Scientist: The target is bS20, a small ribosomal subunit protein from Flavobacterium johnsoniae, and the site is a mostly helical surface.

Its sequence is: MANHKSALKRIRSNEKRRVLNRYQHKTTRNAIKALRLATDKSDAAAKLSTVISMIDKLAKKNIIHDNKASNLKSKLTKHVAKL

The starting binder, a nanobody, is: DVQLVESGGGLVQPGGSLRLSCAASGRTSRIYEMGWFRQAPGKEREFIGAIMWEDGSTYYALSEKGRFTISRDNSKNTLYLQMNSLRPEDTAVYYCAAGLAIDSREEEDFDYWGQGTLVTVSS

Here is the predicted structure of the unmutated complex.
């Protein structure tokens, strides 16, 4: 009895987590694209810290690897600096 | 603003090899990843693999069995696909794609596309 209820709770919690992770990953991808498409340095610089925070959250949740997160943040920072 | 042009397609015998090229032009500093897809007649576009543009690290579709190698030449803004041990089922239009974000694997993940180059493997 308790095993069936615990298993159902874990299944629902795992599915909720997968949906949220996909949403956060897609939202972060869209923010990265917006930074890379930006042509105005002031606008891009204003968004950079938010995008970095989104990337850090993905890494904290193990949605992306730490090495990928570090590389991406470095390249986005350099991109914005060169605008 | 980013333009991709594939070349190198053609007719090849089974067991043969072919190298496809994709020249990128325009605002290429925006590109984070580049990749290859193919579309066989009557089938959906299939991911082959991709490369992270600056560090050259590659990743491939799980179905890829090691016959294809992705590489690039950053000085020419050119992506390559080396295809070995070709089979008739490799007959398809091969597409180059470029992405502005990370973990691009699906057709919708890529933002720019070439026109495709036809590869025919005929026995």
């Amino acid at each position: 009895m308790a095993n069936h209820k615990s298993a159902l709770k874990r299944i629902r919690s795992n599915e909720k987590r997968r949906v949220l992770n996909r949403y956060q990953h897609k939202t972060t991808r869209n923010a990265i694209k917006a930074l890379r498409l930006a042509t105005d340095k002031s606008d891009a610089a204003a968004k950079l810290s938010t995008v970095i925070s989104m990337i850090d959250k993905l890494a904290k949740k193990n949605i992306i690897h730490d090495n990928k997160a570090s590389n991406l943040k470095s390249k986005l920072t350099k991109h914005v600096a060169k605008l | 603003d980013v333009q991709l042009v594939e070349s190198g397609g053609g007719l090849v015998q089974p067991g043969g090899s072919l190298r496809l090229s994709c020249a990128a032009s325009g605002r290429t500093s925006r590109i984070y990843e580049m990749g290859w897809f193919r579309q066989a007649p009557g089938k959906e576009r299939e991911f082959i693999g991709a490369i992270m543009w600056e560090d050259g690290s590659t990743y491939y579709a799980l179905s890829e069995k090691g016959r294809f190698t992705i590489s690039r030449d950053n000085s020419k803004n050119t992506l390559y696909l080396q295809m070995n041990s070709l089979r008739p089922e490799d007959t398809a239009v091969y597409y180059c794609a470029a992405g502005l974000a990370i973990d691009s694997r699906e057709e919708e993940d890529f933002d720019y596309w070439g026109q495709g180059t036809l590869v025919t493997v005929s026995s």

Colleague: Numbering runs sequentially along each chain, not by an antibody scheme. All structures and outcomes here are computed predictions, with no experimental check.

Scientist: What does D109S do in CDR3?

Colleague: Computed binding goes down. The binder's Asp109 forms a salt bridge and backbone hydrogen bond with target Arg29. Serine lacks the charge, which may be why this mutant cannot be placed reliably.

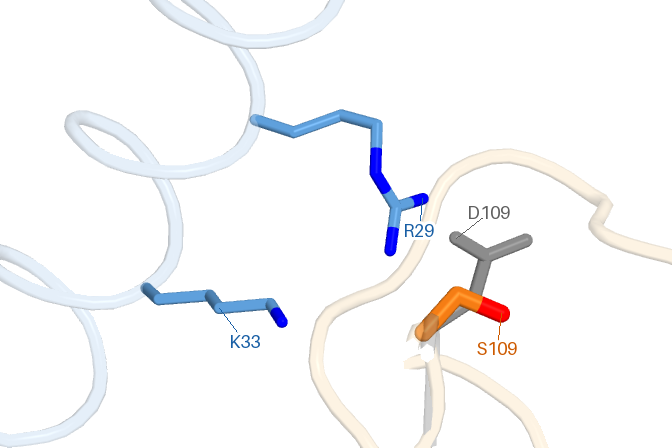
D109S laid onto the earlier pose near target Arg29 and Lys33, with the old side chain gray, the new orange and target residues blue. Throughout, dashed lines are the polar contacts of just the one model drawn; the text goes by what most predictions agree on, which may be fewer bonds.

Scientist: And D103Q, in the same loop?

Colleague: Computed binding drops, leaving the pose uncertain. Binder Asp103 hydrogen-bonds to target His25 and pairs with Lys68, a salt bridge that neutral glutamine cannot make.

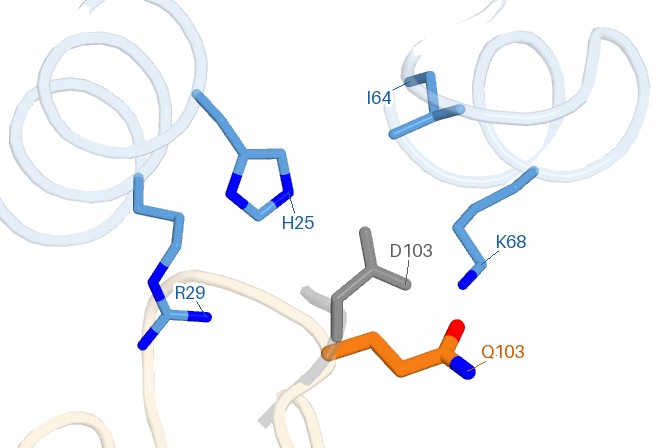
D103Q laid onto the earlier pose near target His25 and Lys68.

Scientist: What about its neighbor, I102Q?

Colleague: Down goes computed binding, with no dependable pose. Binder Ile102 rests against target Ile32, Ile64 and Leu72, a hydrophobic patch that probably suits a polar amide poorly.

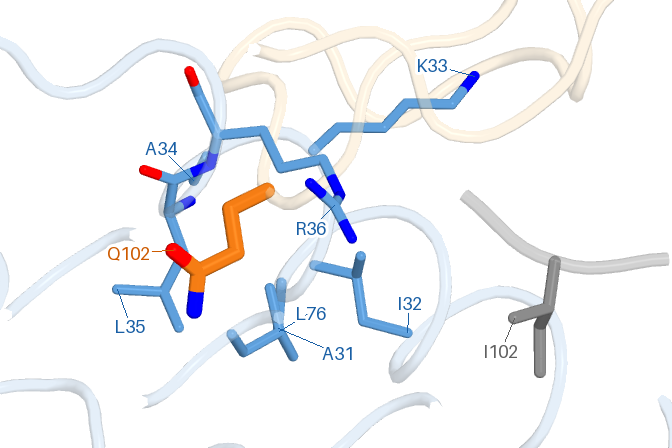
I102Q laid onto the earlier pose near target Ile32, Lys33 and Arg36.

Scientist: How does Y32D fare in CDR1?

Colleague: It lowers computed binding, so the start remains our baseline. Binder Tyr32 lies against target Arg36, Leu72 and Lys75 and hydrogen-bonds to Asn71. The mutant's placement is unclear, but aspartate is probably too short and polar to cover that surface.

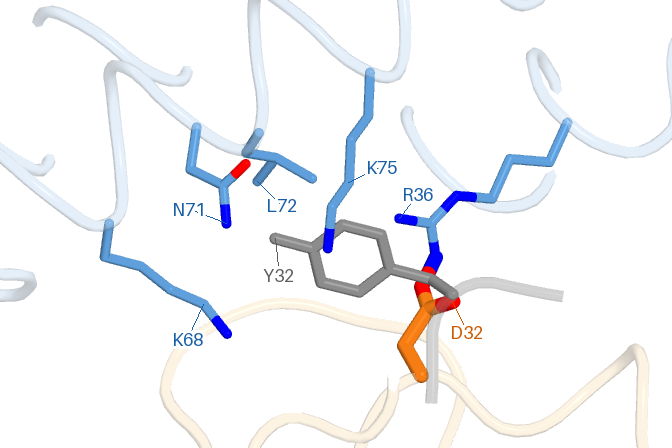
Y32D beside target Arg36, Asn71, Leu72 and Lys75.

Scientist: And R30I, also in CDR1?

Colleague: Computed binding goes up, making this the baseline. Binder Arg30 hydrogen-bonds to the backbone of target Leu37. Isoleucine only grazes that area, but the binder's Arg27 takes over the bond. Shedding a positive charge near a basic target may also help.

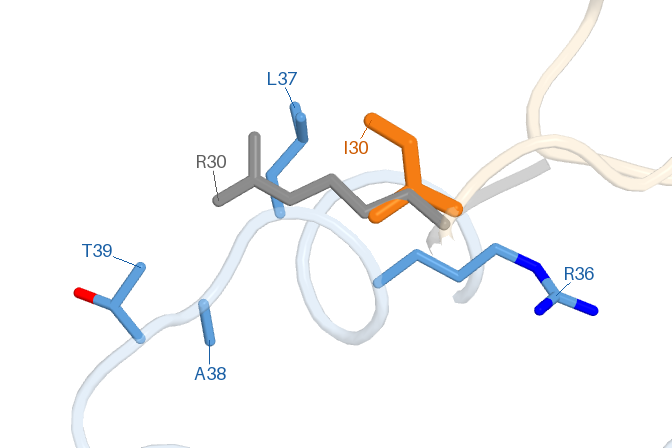
R30I beside target Arg36 and Leu37.

Scientist: What happens with I30S?

Colleague: Computed binding falls, so isoleucine stays. Serine gains a backbone hydrogen bond with target Arg36, but binder Arg27 loses its bond to target Leu37. This position may act through loop shape.

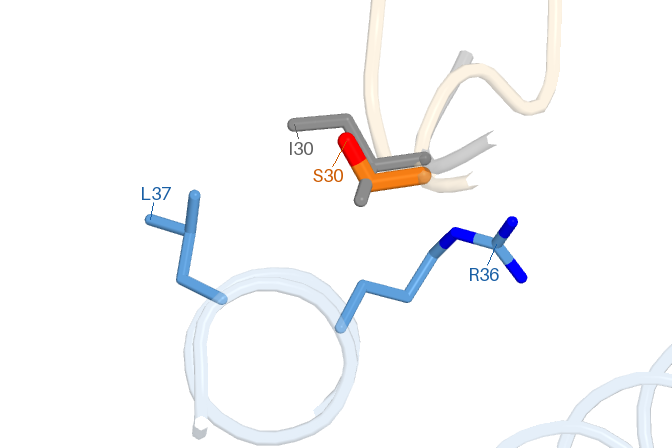
I30S beside target Arg36 and Leu37.

Scientist: How about Y32W/A101G/I102Y?

Colleague: Together they send computed binding down. Tryptophan reaches target Ile32, while glycine gives up alanine's packing against target Arg29, Ile32 and Lys33. The new tyrosine hydrogen-bonds to target His25, which binder Asp103 releases. No single swap can be blamed.

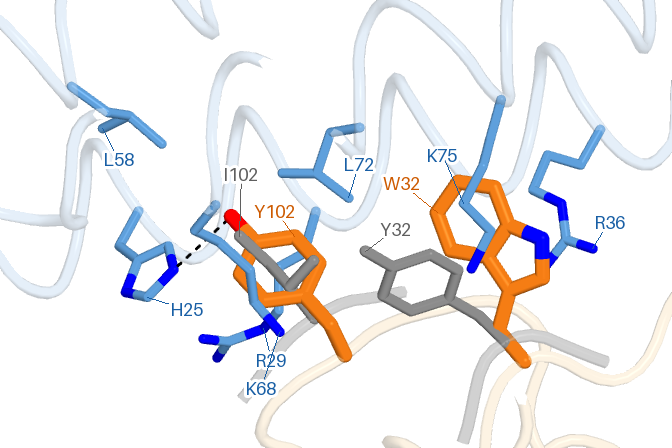
I102Y and Y32W among target His25, Arg29, Arg36 and Leu72.

Scientist: And L100A/I102F/D109W, all in CDR3?

Colleague: Computed binding goes down sharply, and no trustworthy pose emerges. The binder loses Leu100, which covers target Lys33 and Leu37, and the charge that pairs with target Arg29. Either could matter, but the three swaps are not separated here.

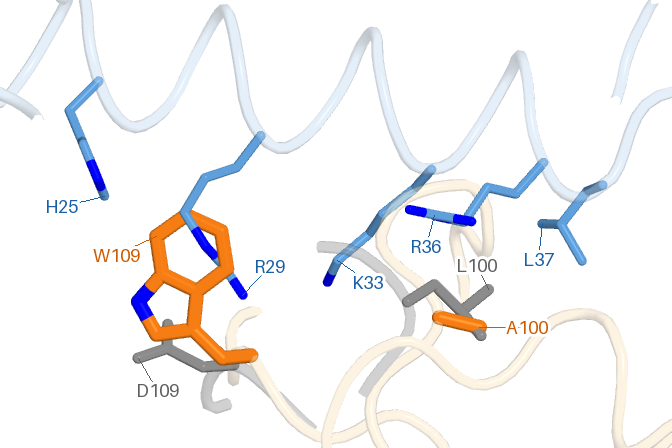
D109W and L100A laid onto the earlier pose near target Arg29, Lys33 and Leu37.

Scientist: What does I102F do alone?

Colleague: Computed binding goes up greatly, giving a new baseline. Phenylalanine keeps isoleucine's contacts and adds packing against target His25, Arg29 and Ile32, although binder Ala101 loses touch with the last. The ring seems to fill the hydrophobic patch better, suggesting the previous mutant suffers from one or both of its other swaps.

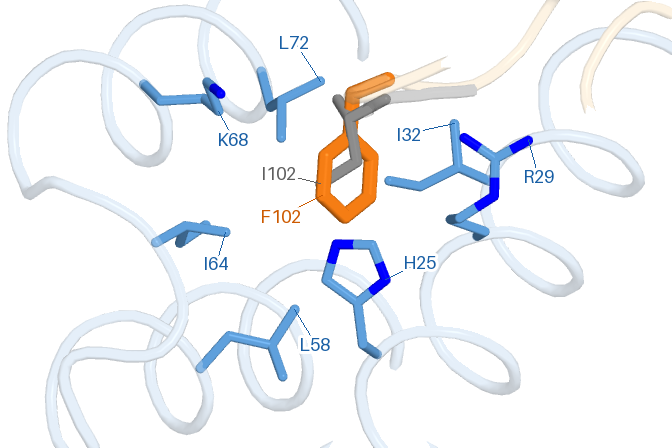
I102F among target His25, Arg29, Ile32, Ile64 and Leu72.

Scientist: What about M52Y/E54Q/F102Y, spanning CDR2 and CDR3?

Colleague: Computed binding declines. Methionine only brushes target Asn71, whereas its replacement hydrogen-bonds to target Lys68; glutamine keeps the contact with target Lys75. Binder Tyr102 again takes target His25 from binder Asp103, a possible cost.

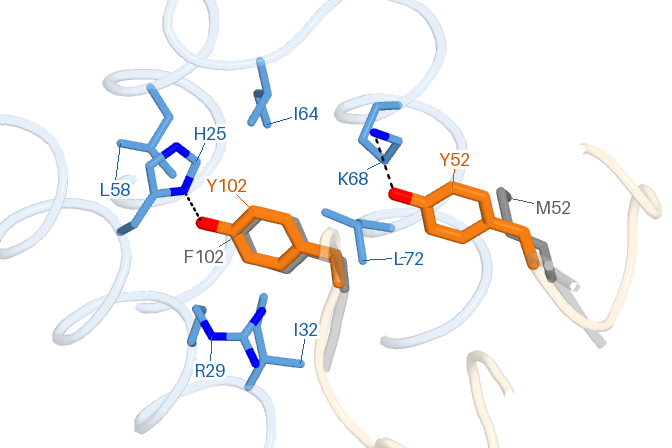
F102Y and M52Y among target His25, Ile32 and Lys68.

Scientist: And R27W in CDR1?

Colleague: Computed binding holds about level, and arginine stays. Tryptophan still leans on target Leu37 but drops arginine's hydrogen bonds to the target backbone from Arg36 to Ala38, so those bonds appear replaceable.

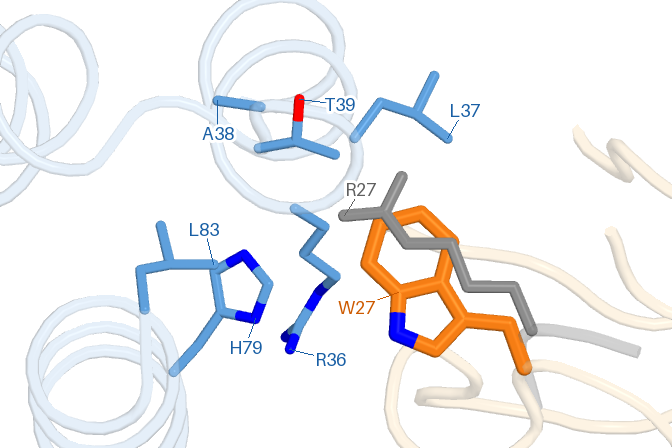
R27W beside target Arg36, Leu37 and Ala38.

Scientist: How does Y32W do by itself?

Colleague: Computed binding goes down. Tryptophan adds contacts with target Ile32, Lys75 and Leu76 but loses tyrosine's hydrogen bond to target Asn71. Binder Arg27 and Glu54 also lose contacts, so its bulk may displace its surroundings.

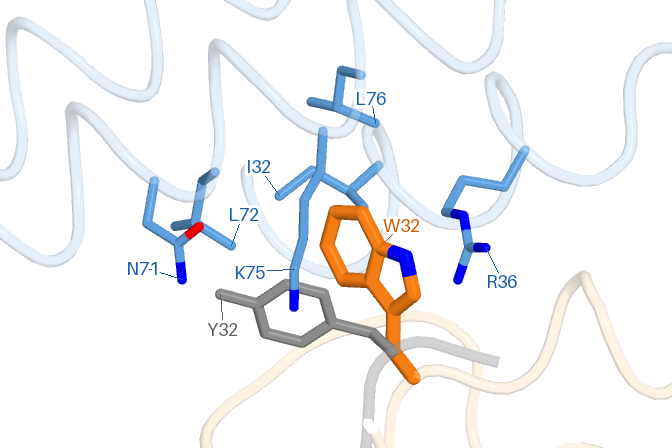
Y32W among target Ile32, Arg36, Asn71 and Leu76.

Scientist: What comes of Y32M/M52Q/G99S?

Colleague: Computed binding rises, and all three join the baseline. Binder Met32 keeps tyrosine's packing and adds target Lys75 and Leu76, glutamine hydrogen-bonds to that lysine, and serine skims target Arg29. Target Arg36 now bonds to the backbone of binder Ser29, Ile30 and Ile31 instead of Leu100. Flexible methionine may let CDR1 settle, though no swap earns the credit alone.

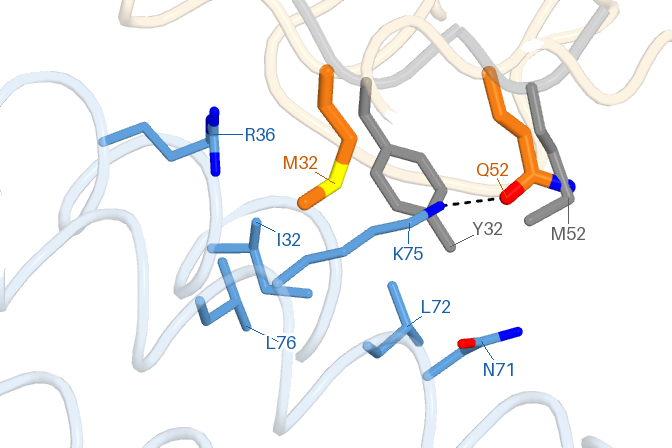
Y32M and M52Q among target Arg36, Leu72, Lys75 and Leu76.

Scientist: And S29P in CDR1?

Colleague: Computed binding is essentially unchanged, and serine stays. Proline preserves the backbone hydrogen bond with target Arg36, although binder Arg27 loses its own bond to that residue.

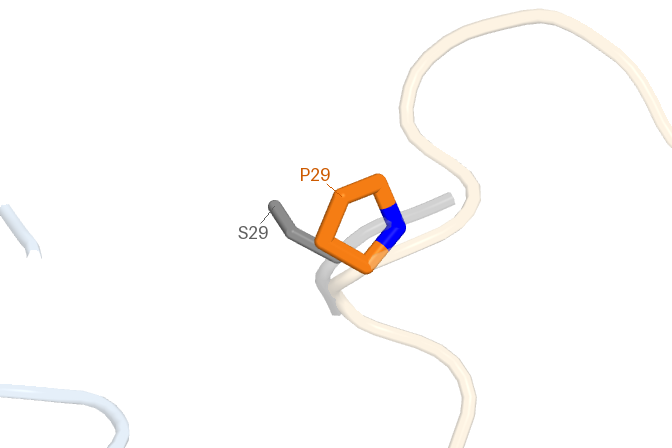
S29P, with no target residue close enough to draw.

Scientist: What about A101I in CDR3?

Colleague: It drives computed binding far down. Alanine nestles against target Arg29, Ile32 and Lys33. The mutant loses that Ile32 contact, and CDR1 loses contacts with target Arg36 and Leu76. The branched side chain probably lacks room and shifts the binder.

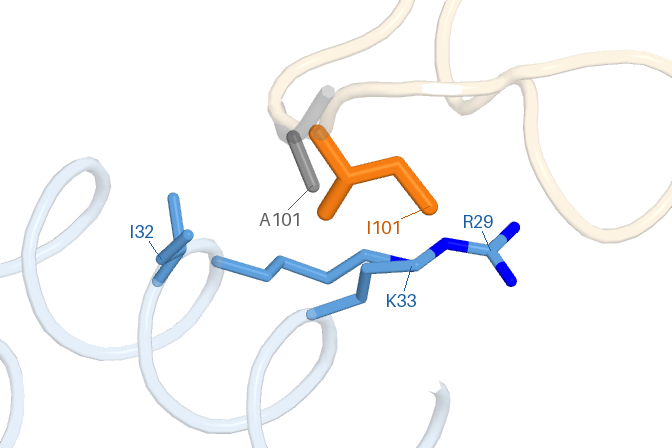
A101I against target Arg29, Ile32 and Lys33.

Scientist: How does S29N fare?

Colleague: Computed binding stays about the same, as does the bond with target Arg36, and the baseline stands. That bond uses the binder's backbone, which may explain why serine, proline and asparagine all serve.

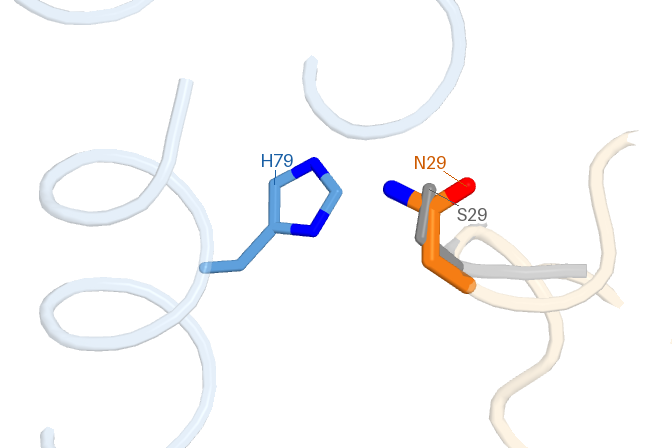
S29N near target His79.

Scientist: And I31E/Q52E/F102Q?

Colleague: Computed binding plunges, leaving no reliable pose. Binder Ile31 and Gln52, which bond with target Arg36 and Lys75, turn acidic, and the ring on the hydrophobic patch disappears. That loss echoes I102Q, but the glutamates may contribute.

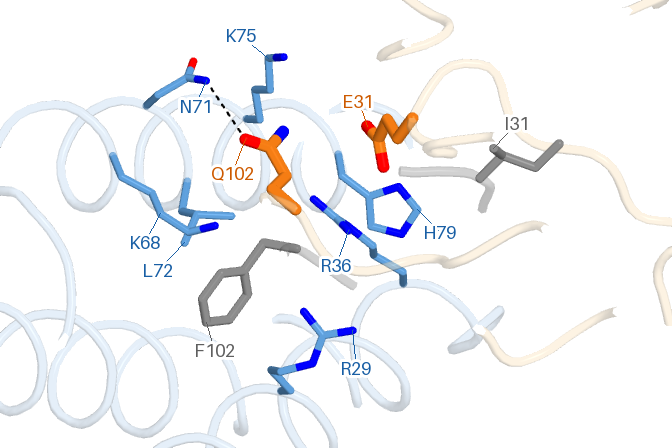
F102Q and I31E near target Arg29, Arg36 and Leu72.

Scientist: What does I30S/L100F/F102Y do?

Colleague: Computed binding goes down steeply. Phenylalanine gains packing on target Arg36 while serine loses it, and tyrosine hydrogen-bonds to target His25. Binder Arg27, Ile31 and Met32 all lose contacts, suggesting a loosened CDR1, though the responsible swap is unclear.

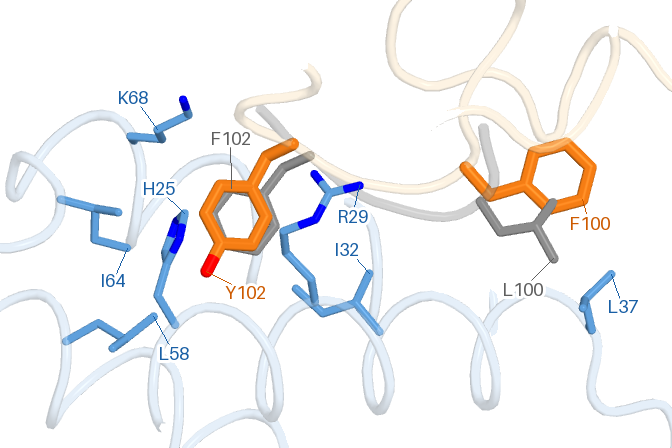
F102Y and L100F among target His25, Arg29, Ile32 and Leu37.

Scientist: Which design ranks highest overall?

Colleague: The one carrying R30I/Y32M/M52Q/G99S/I102F, with computed binding far above the start and a confidently predicted interface.

Its sequence is: DVQLVESGGGLVQPGGSLRLSCAASGRTSIIMEMGWFRQAPGKEREFIGAIQWEDGSTYYALSEKGRFTISRDNSKNTLYLQMNSLRPEDTAVYYCAASLAFDSREEEDFDYWGQGTLVTVSS

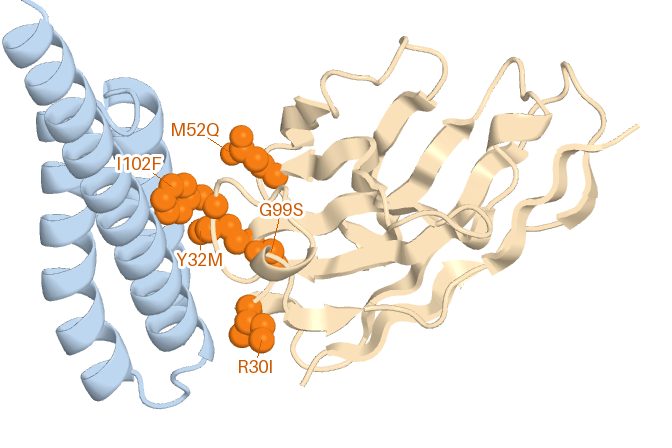
The final complex, with the target pale blue, the binder pale orange and side chains differing from the start as orange spheres.

Scientist: So what does this target want from a binder?

Colleague: The predictions favor a hydrophobic center edged with acids. Binder position 102 does best with phenylalanine, against target Ile32 and Leu72, beside a small alanine at binder position 101. The binder's Asp103 and Asp109 are worth keeping to pair with target Lys68 and Arg29.

In CDR1, the favored design has isoleucine at 30 and methionine at 32, the latter seen only alongside Gln52 and Ser99, and offers its backbone to target Arg36. Binder positions 27 and 29 tolerate the swaps tried.

The predictions argue against removing those acids, adding bulk at 101, glutamine at 102, and aspartate or tryptophan at 32. Tyrosine at 102 is suspect too, though it appears only in combinations.